Recognition of NAD(P)H-quinone oxidoreductase subunit I by an antibody Fv

A surface that mixes aromatic rings with lysine and arginine poses a chemical problem: a partner must displace water from the nonpolar groups while compensating any charge it buries. Such a site lies on the helices and loops of this target, NAD(P)H-quinone oxidoreductase subunit I (annotated as chloroplastic) from Bacillota, of which the sequence may represent one domain.

Target sequence: MNIVKIEFDRCKECHYCVKFCPKKILVNGEKINKQGYYTPIVTNMEECIACGTCARVCPEGAIEVMKDVLE

The binder is an antibody Fv with a heavy chain (HC) and a light chain (LC).

Starting design: VH: EVQLVESGGGLVQPGGSLRLSCAASGFTSEVPITNWVRQAPGKGLEWVGQIKTAGDFSTTHYAESVKGRFTISRDDSKNSLYLQMNSLKTEDTAVYYCAREVLERGELVEYWGQGTTVTVSS VL: DIVMTQTPLSLSVTPGQPASISCKSSQSLLEKKGNTWLNWVLQKPGQSPQRLIYEVSNRASGVPDRFSGSGSGTDFTLKISRVEAEDVGVYYCMQDTDLVTFGQGTKLEIK

The predicted pose of the binder on its target:
Amino acid sequence: MNIVKIEFDRCKECHYCVKFCPKKILVNGEKINKQGYYTPIVTNMEECIACGTCARVCPEGAIEVMKDVLE
Amino acid sequence: EVQLVESGGGLVQPGGSLRLSCAASGFTSEVPITNWVRQAPGKGLEWVGQIKTAGDFSTTHYAESVKGRFTISRDDSKNSLYLQMNSLKTEDTAVYYCAREVLERGELVEYWGQGTTVTVSS
Amino acid sequence: DIVMTQTPLSLSVTPGQPASISCKSSQSLLEKKGNTWLNWVLQKPGQSPQRLIYEVSNRASGVPDRFSGSGSGTDFTLKISRVEAEDVGVYYCMQDTDLVTFGQGTKLEIK
């Protein structure tokens, strides 16, 4: 399965990952991180195609995409 | 140097077809969204459609005014996108731009080509 | 389609004076999770368009702080606190919530 990991406290709420996800599975979250920003959450991880778009557009480097994780 | 170049414009009769190209060069990172936008003579900007790409996966969307007549496609081997325009009408006369967003120094920067002119006239 | 309506369609402004442009959408641009994908775009004479403001109020890189955006729901405003000669051109509001639509444009001239 494909996995998107978001480093909660690095996000600064730019919303690029939300806007540019081709499957629209990233949305604004409701929890505030240590810097005072709302971080995104993944709604349907099983729909992730591991394209890496969210990681590439994140200016803080807060997102890691892993393809074909067996667990 | 980052560059977008549109080509393929010209004069065509109503009901005819044209294929526009958007050639990209100098991009160091993948940019998932490219839009086609047109501007009729003396008029404002009008969105035509977009392609979102992610590896082999892509989705396209179109303005209602062109849906069913225009098709956006890509050629990975040529780093190019195409706008196939069929059943052209005089209302399609415009300068056609392709536009793409690139991440530079932590911010998305928008690049536009110079435009290519399509004239639909009898 | 979401229709974007700008007023006024033309402005003539004395240098150093403020300018204000209104944009109204035919339906609310507020998404369920709080995003509003409202942008302002400038096309200077003889140039391709450039983004000034994204997500209502955020200035794009390199855009002077005399430009500011505000609004919510269906009503949005672009303000220029002190118009300069280089600000001439056509200003468009644009939404990209799902599909993309532009307002009609507002031509700003110096008088």
């Amino acid at each position: 399965m494909n996995i998107v990991k978001i480093e909660f406290d690095r996000c600064k709420e730019c919303h690029y990952c939300v806007k540019f996800c081709p499957k629209k599975i990233l949305v604004n979250g409701e929890k505030i991180n240590k810097q005072g920003y709302y971080t995104p959450i993944v709604t349907n991880m099983e729909e992730c195609i591991a394209c890496g778009t969210c990681a590439r557009v994140c200016p803080e480097g807060a997102i890691e995409v892993m393809k074909d994780v067996l667990e | 140097e980052v560059q977008l170049v549109e080509s393929g414009g010209g004069l065509v009769q109503p009901g005819g077809s044209l294929r526009l190209s958007c050639a990209a060069s100098g991009f160091t990172s993948e940019v998932p969204i490219t839009n086609w936008v047109r501007q009729a003579p003396g008029k404002g900007l009008e969105w035509v459609g977009q392609i979102k790409t992610a590896g082999d996966f892509s989705t396209t969307h179109y303005a209602e005014s062109v849906k069913g007549r225009f098709t956006i496609s890509r050629d990975d081997s040529k780093n190019s996108l195409y706008l196939q325009m069929n059943s052209l009408k005089t209302e399609d006369t415009a300068v056609y731009y392709c536009a793409r967003e690139v991440l530079e120094r932590g911010e998305l920067v928008e690049y536009w080509g110079q435009g290519t002119t399509v004239t639909v006239s009898s | 389609d979401i229709v974007m309506t700008q007023t006024p369609l033309s402005l003539s402004v004395t240098p150093g004076q403020p300018a204000s442009i209104s944009c109204k959408s035919s339906q609310s641009l507020l998404e369920k999770k709080g995003n509003t994908w409202l942008n302002w775009v400038l096309q200077k004479p003889g140039q391709s368009p450039q983004r000034l403001i994204y997500e209502v109020s955020n200035r794009a890189s390199g855009v002077p702080d005399r430009f500011s955006g505000s609004g919510s729901g269906t009503d949005f405003t672009l303000k220029i606190s002190r118009v300069e000669a280089e600000d001439v051109g056509v200003y468009y509001c644009m939404q990209d919530t799902d599909l993309v639509t532009f307002g009609q444009g507002t031509k700003l001239e110096i008088k």

Nothing here is measured in a laboratory; structures and outcomes alike are computed predictions. Numbering runs sequentially along each chain rather than following an antibody convention. Binder residues carry HC or LC, and all others belong to the target. Each variant is made from, and compared with, the template, the best design so far.

1. The edits HC E101S, LC K33Q and LC E55S are made together. HC Glu101 rests against target Phe20, LC Lys33 against Val27 and Asn28, and LC Glu55 hydrogen-bonds to His15. The variant comes out behind in the prediction and is set aside. It yields no reliable binding geometry, so its contacts cannot be read and no single edit can be blamed.

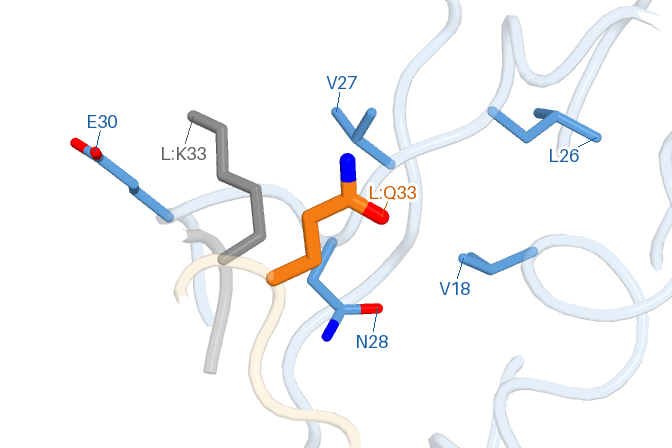
LC K33Q beside target Val18, Leu26, Val27, Asn28 and Glu30, with the old side chain gray, the new one orange and the target residues blue. These views use one predicted model apiece and draw its polar contacts as dashes; a bond that most other predictions lack is treated as absent in the text.

2. LC D96Q puts a neutral amide in place of the CDR-L3 aspartate that forms a salt bridge with target Lys19. The edit is predicted to be damaging, and the template stands. The Fv can no longer be placed with confidence, but a reasonable inference is that Lys19 needs a negative partner here.

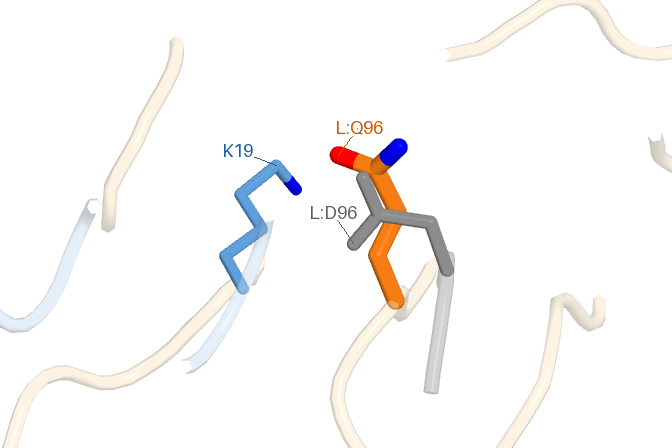
LC D96Q beside target Lys19.

3. HC G106I and HC E107D in CDR-H3 accompany the framework edit LC Y54T. All three original residues graze target Tyr16, and the glycine also grazes Pro59. The set is predicted to be tolerated, without gain, and is not kept. HC Ile106 lies against Pro59 and hydrogen-bonds through its backbone to Tyr16. The Fv shifts, gaining contact with Thr53 and Pro22 while LC Lys33 loses its packing, so gains and losses may cancel.

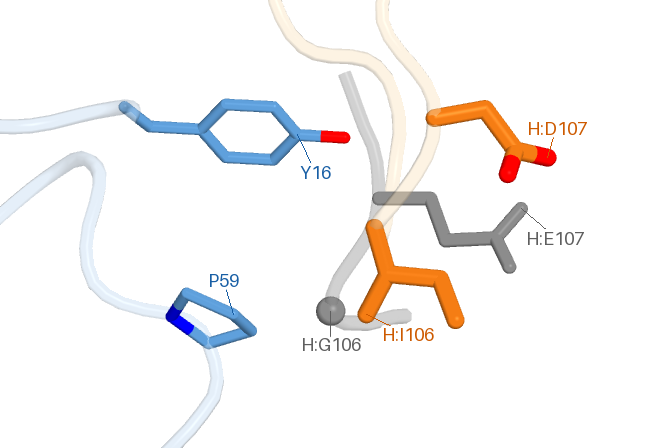
HC G106I and HC E107D with target Tyr16 and Pro59.

4. HC E30D shortens a CDR-H1 glutamate that both leans on target Arg56 and pairs with its charge. This variant comes out ahead in the prediction and becomes the template. Aspartate keeps the salt bridge as the Fv moves. HC Val31 meets Thr53, HC Ile33 meets Lys19, and HC Lys52 trades a close approach to the like-charged Lys24 for a hydrogen bond to the Lys19 backbone. The shorter tether probably favors a better seating of the whole interface.

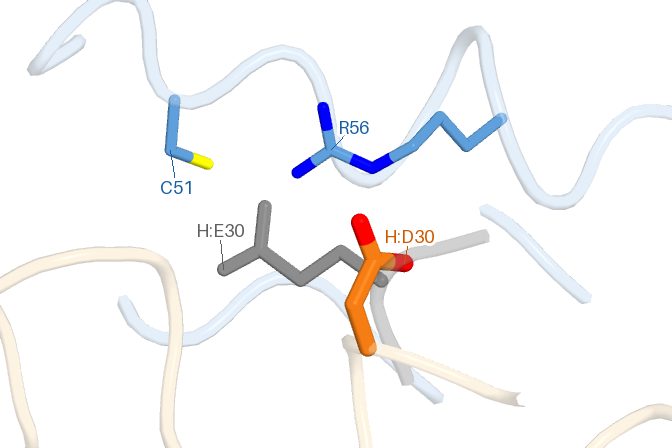
HC E30D with target Cys51 and Arg56.

5. LC D96E lengthens the acidic partner of target Lys19 by one methylene. The prediction is essentially unchanged, and aspartate stays. Glutamate preserves the salt bridge. Since the similarly sized but neutral glutamine falls behind, charge appears to matter more than reach at this position.

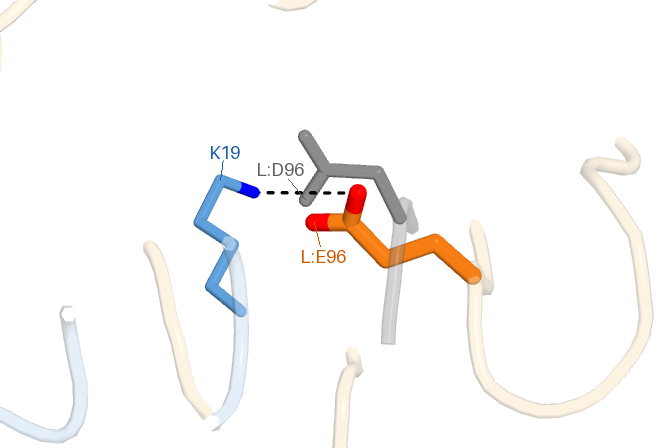
LC D96E beside target Lys19.

6. LC N35G is paired with LC D98L. In this template LC Asn35 touches target Cys14 and hydrogen-bonds to its backbone, while LC Asp98 has no persistent partner. The pair comes out level in the prediction and is not adopted. LC Gly35 bonds to His15 through its backbone, perhaps replacing the lost interaction, and LC Leu98 stays unengaged.

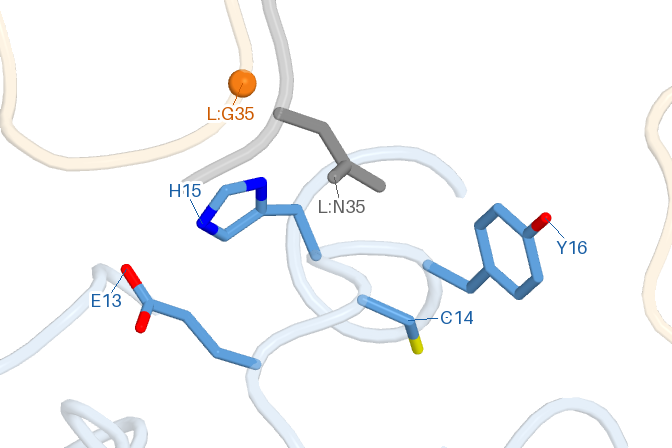
LC N35G with target Glu13, Cys14, His15 and Tyr16.

7. HC D30S, HC L108E and LC K32S alter three charges. HC Asp30 pairs with target Arg56, LC Lys32 pairs with target Glu30, and HC Leu108 covers Tyr16, Lys19 and Phe20. The combination is predicted to be damaging and is dropped. Both salt bridges vanish, and HC Glu108 forms a new one with Lys19 but leaves Phe20. The new ion pair apparently cannot repay these losses, although their separate costs are unknown.

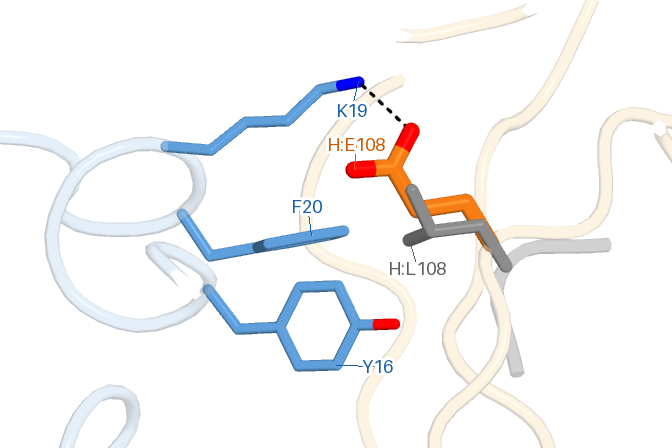
HC L108E with target Tyr16, Lys19 and Phe20.

8. This variant combines HC F57Y, HC L103V and LC K33N. HC Phe57 in CDR-H2 lies on target Pro22, Lys23 and Ile49, HC Leu103 on Tyr16, Phe20 and Val57, and LC Lys33 on Tyr38. The set is predicted to be advantageous, and all three edits enter the template. Both HC replacements keep their partners, whereas LC Asn33 only brushes Asn28 and Glu30. Hydrogen bonds appear from the HC Leu108 backbone to Tyr16 and from LC Glu55 to His15. The benefit may lie in these neighboring adjustments, but cannot be assigned to one edit.

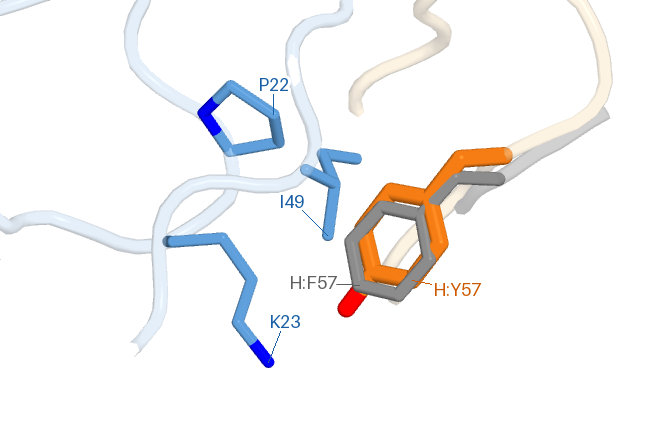
HC F57Y with target Pro22, Lys23 and Ile49.

9. LC D98N neutralizes an aspartate that, in the current template, forms a salt bridge with target Lys24. The edit is predicted to be tolerated, though it is not carried forward. The bridge is lost, while LC Lys32 gains one with target Glu30. The Lys24 pairing thus seems dispensable, or at least replaceable.

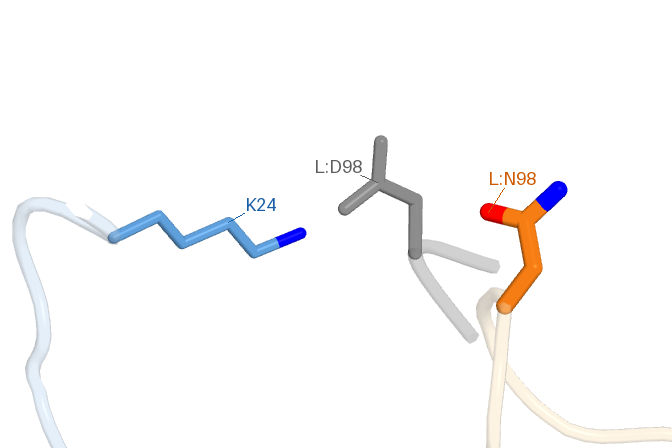
LC D98N beside target Lys24.

10. HC L108K places a positive charge where leucine sits against target Tyr16, Lys19 and Phe20. The variant comes out far behind in the prediction and is discarded. The lysine keeps Tyr16 but abandons Lys19 and Phe20, bonding instead to the Cys14 backbone. The Fv shifts and loses its salt bridge to Arg56. Repulsion from Lys19 and the cost of burying a charge are the likely causes.

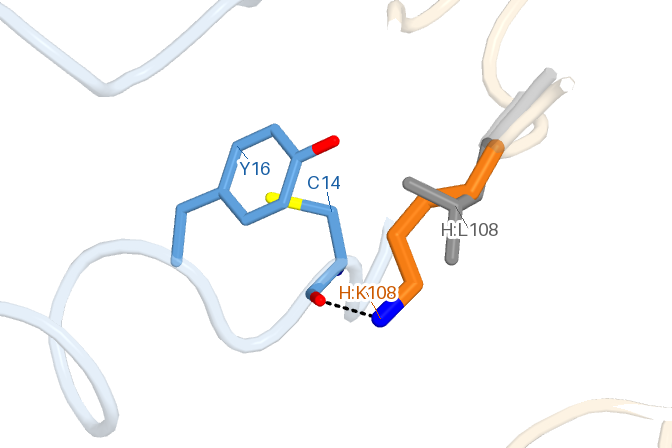
HC L108K with target Cys14 and Tyr16, the old binder superimposed on the new pose.

11. HC L108V replaces the same leucine, on Tyr16, Lys19 and Phe20, with a shorter, beta-branched hydrocarbon. The edit is predicted to be damaging, so leucine remains. Valine reaches both rings but loses the Lys19 contact and the backbone hydrogen bond to Tyr16. Nonpolar character alone seems insufficient without the length and shape of leucine.

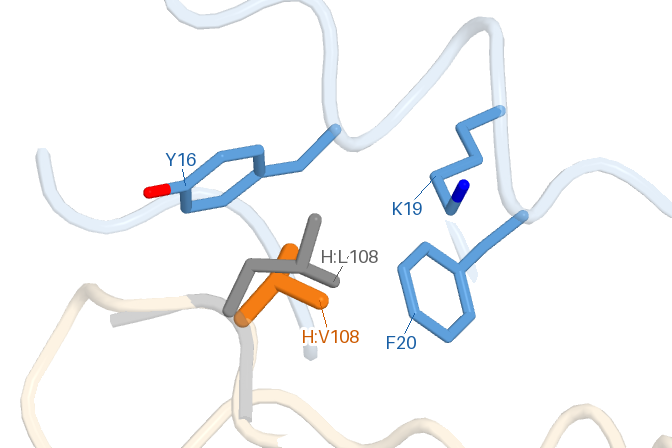
HC L108V with target Tyr16, Lys19 and Phe20.

12. HC P32S, HC T53S and HC V102E change one residue in each HC binding loop. HC Pro32 and HC Thr53 have no lasting target contact in this template, and HC Val102 only skims Phe20. The prediction puts the variant level with the template, which is retained. HC Ser32 and HC Glu102 merely brush Phe20, and HC Ser53 stays clear, suggesting that marginal positions can accept polar side chains.

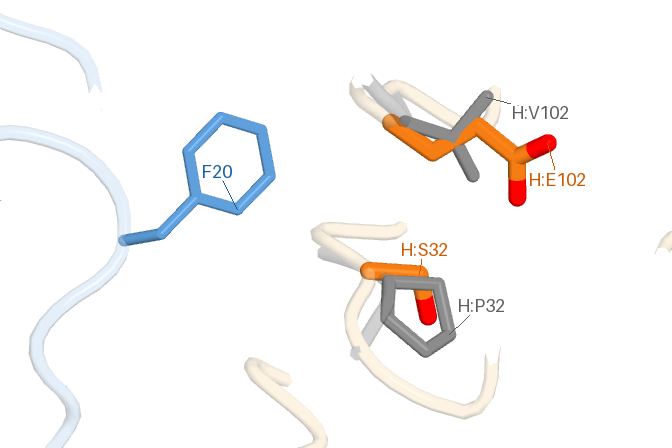
HC V102E and HC P32S beside target Phe20.

13. HC V31Y and LC N35H introduce two rings. HC Val31 touches target Thr53, and LC Asn35 now hydrogen-bonds to His15 and Asn28. In the prediction the pair comes out behind, and neither edit is kept. HC Tyr31 spreads over Phe20, Thr53, Arg56 and Val57, while LC His35 meets Glu13 and His15 and bonds to the Glu13 backbone. The asparagine's hydrogen bonds disappear, as does the packing of LC Glu55 against His15. Those losses may outweigh the broader contact, but the cause is unresolved.

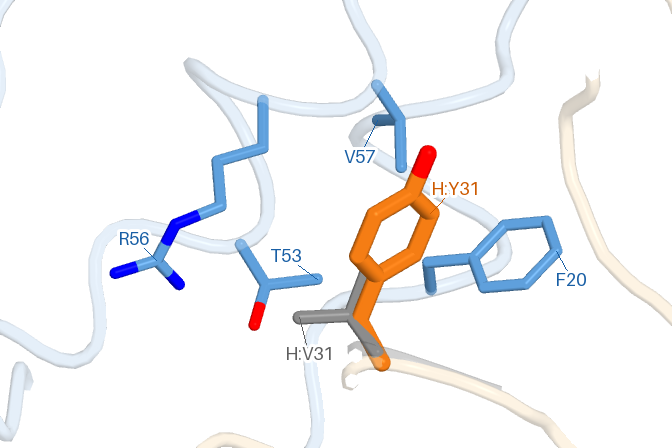
HC V31Y with target Phe20, Thr53, Arg56 and Val57.

14. LC N35L and LC N58K replace two asparagines, the first bonded to target His15 and Asn28, the second without a stable contact. The pair is predicted to be advantageous and gives the new template. LC Leu35 lies against His15, LC Lys58 lightly touches Glu13, Cys14 and His15, and LC Asn33 gains contact with Tyr38 and a hydrogen bond to the Gly29 backbone. Covering the histidine ring may help, as may a positive charge near Glu13, but the two effects are not separated.

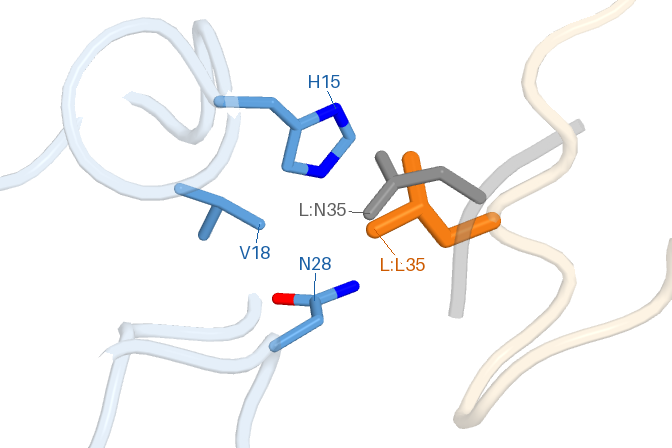
LC N35L with target His15, Val18 and Asn28.

15. HC Y57F and LC L35N restore starting residues, alongside LC K32S. HC Tyr57 covers target Pro22, Lys23 and Ile49, LC Leu35 covers His15, and LC Lys32 grazes Asn28 and Glu30. The variant comes out behind in the prediction, leaving the template in place. Phenylalanine keeps the same partners, LC Asn35 regains its hydrogen bonds, and LC Ser32 is unengaged. HC Thr59 loses Pro22, however, and LC Asn33 loses Gly29 and Tyr38. These indirect losses may explain the result, without singling out an edit.

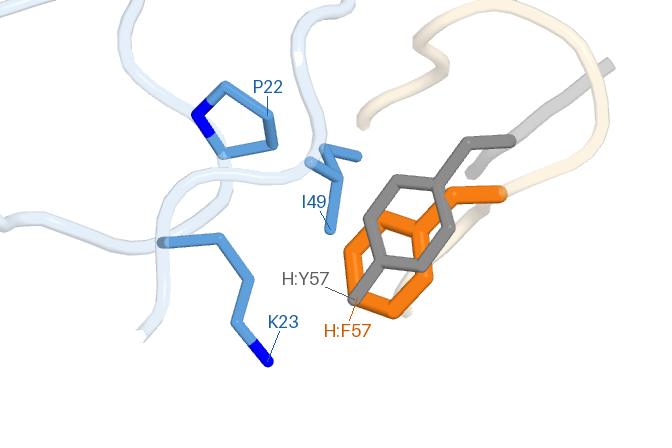
HC Y57F with target Pro22, Lys23 and Ile49.

The best design overall is variant 14, which comes out far ahead of the start in the prediction and has a confidently modelled interface. It carries HC E30D, HC F57Y, HC L103V, LC K33N, LC N35L and LC N58K.

Final design: VH: EVQLVESGGGLVQPGGSLRLSCAASGFTSDVPITNWVRQAPGKGLEWVGQIKTAGDYSTTHYAESVKGRFTISRDDSKNSLYLQMNSLKTEDTAVYYCAREVVERGELVEYWGQGTTVTVSS VL: DIVMTQTPLSLSVTPGQPASISCKSSQSLLEKNGLTWLNWVLQKPGQSPQRLIYEVSKRASGVPDRFSGSGSGTDFTLKISRVEAEDVGVYYCMQDTDLVTFGQGTKLEIK

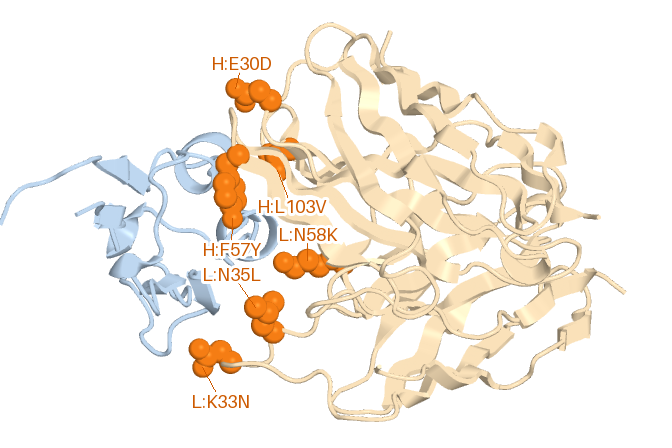
The whole final complex, with the target pale blue, the binder pale orange and the side chains that differ from the start as orange spheres.

The predictions favor a nonpolar center over target Tyr16 and Phe20, supplied by HC Leu108 and HC Val103, with HC Ile33 also on Phe20. Target Lys19 is met both by packing, from HC Ile33, HC Leu108 and LC Trp37, and by charge, from HC Glu101 and an acid at LC position 96, where aspartate and glutamate serve about equally. Opposite Arg56, the shorter aspartate is preferred at HC position 30.

Around this center, the favored design sets HC Tyr57 against Pro22, Lys23 and Ile49, bonds HC Lys52 to the target backbone, and meets His15 with LC Leu35 and LC Glu55. The support for HC Tyr57, HC Val103, LC Asn33, LC Leu35 and LC Lys58 comes only from combined edits. LC position 98 and the marginal HC positions allow more freedom. The predictions argue against neutralizing LC position 96, against shortening HC Leu108 and, most strongly, against replacing that leucine with a positive charge beside Lys19.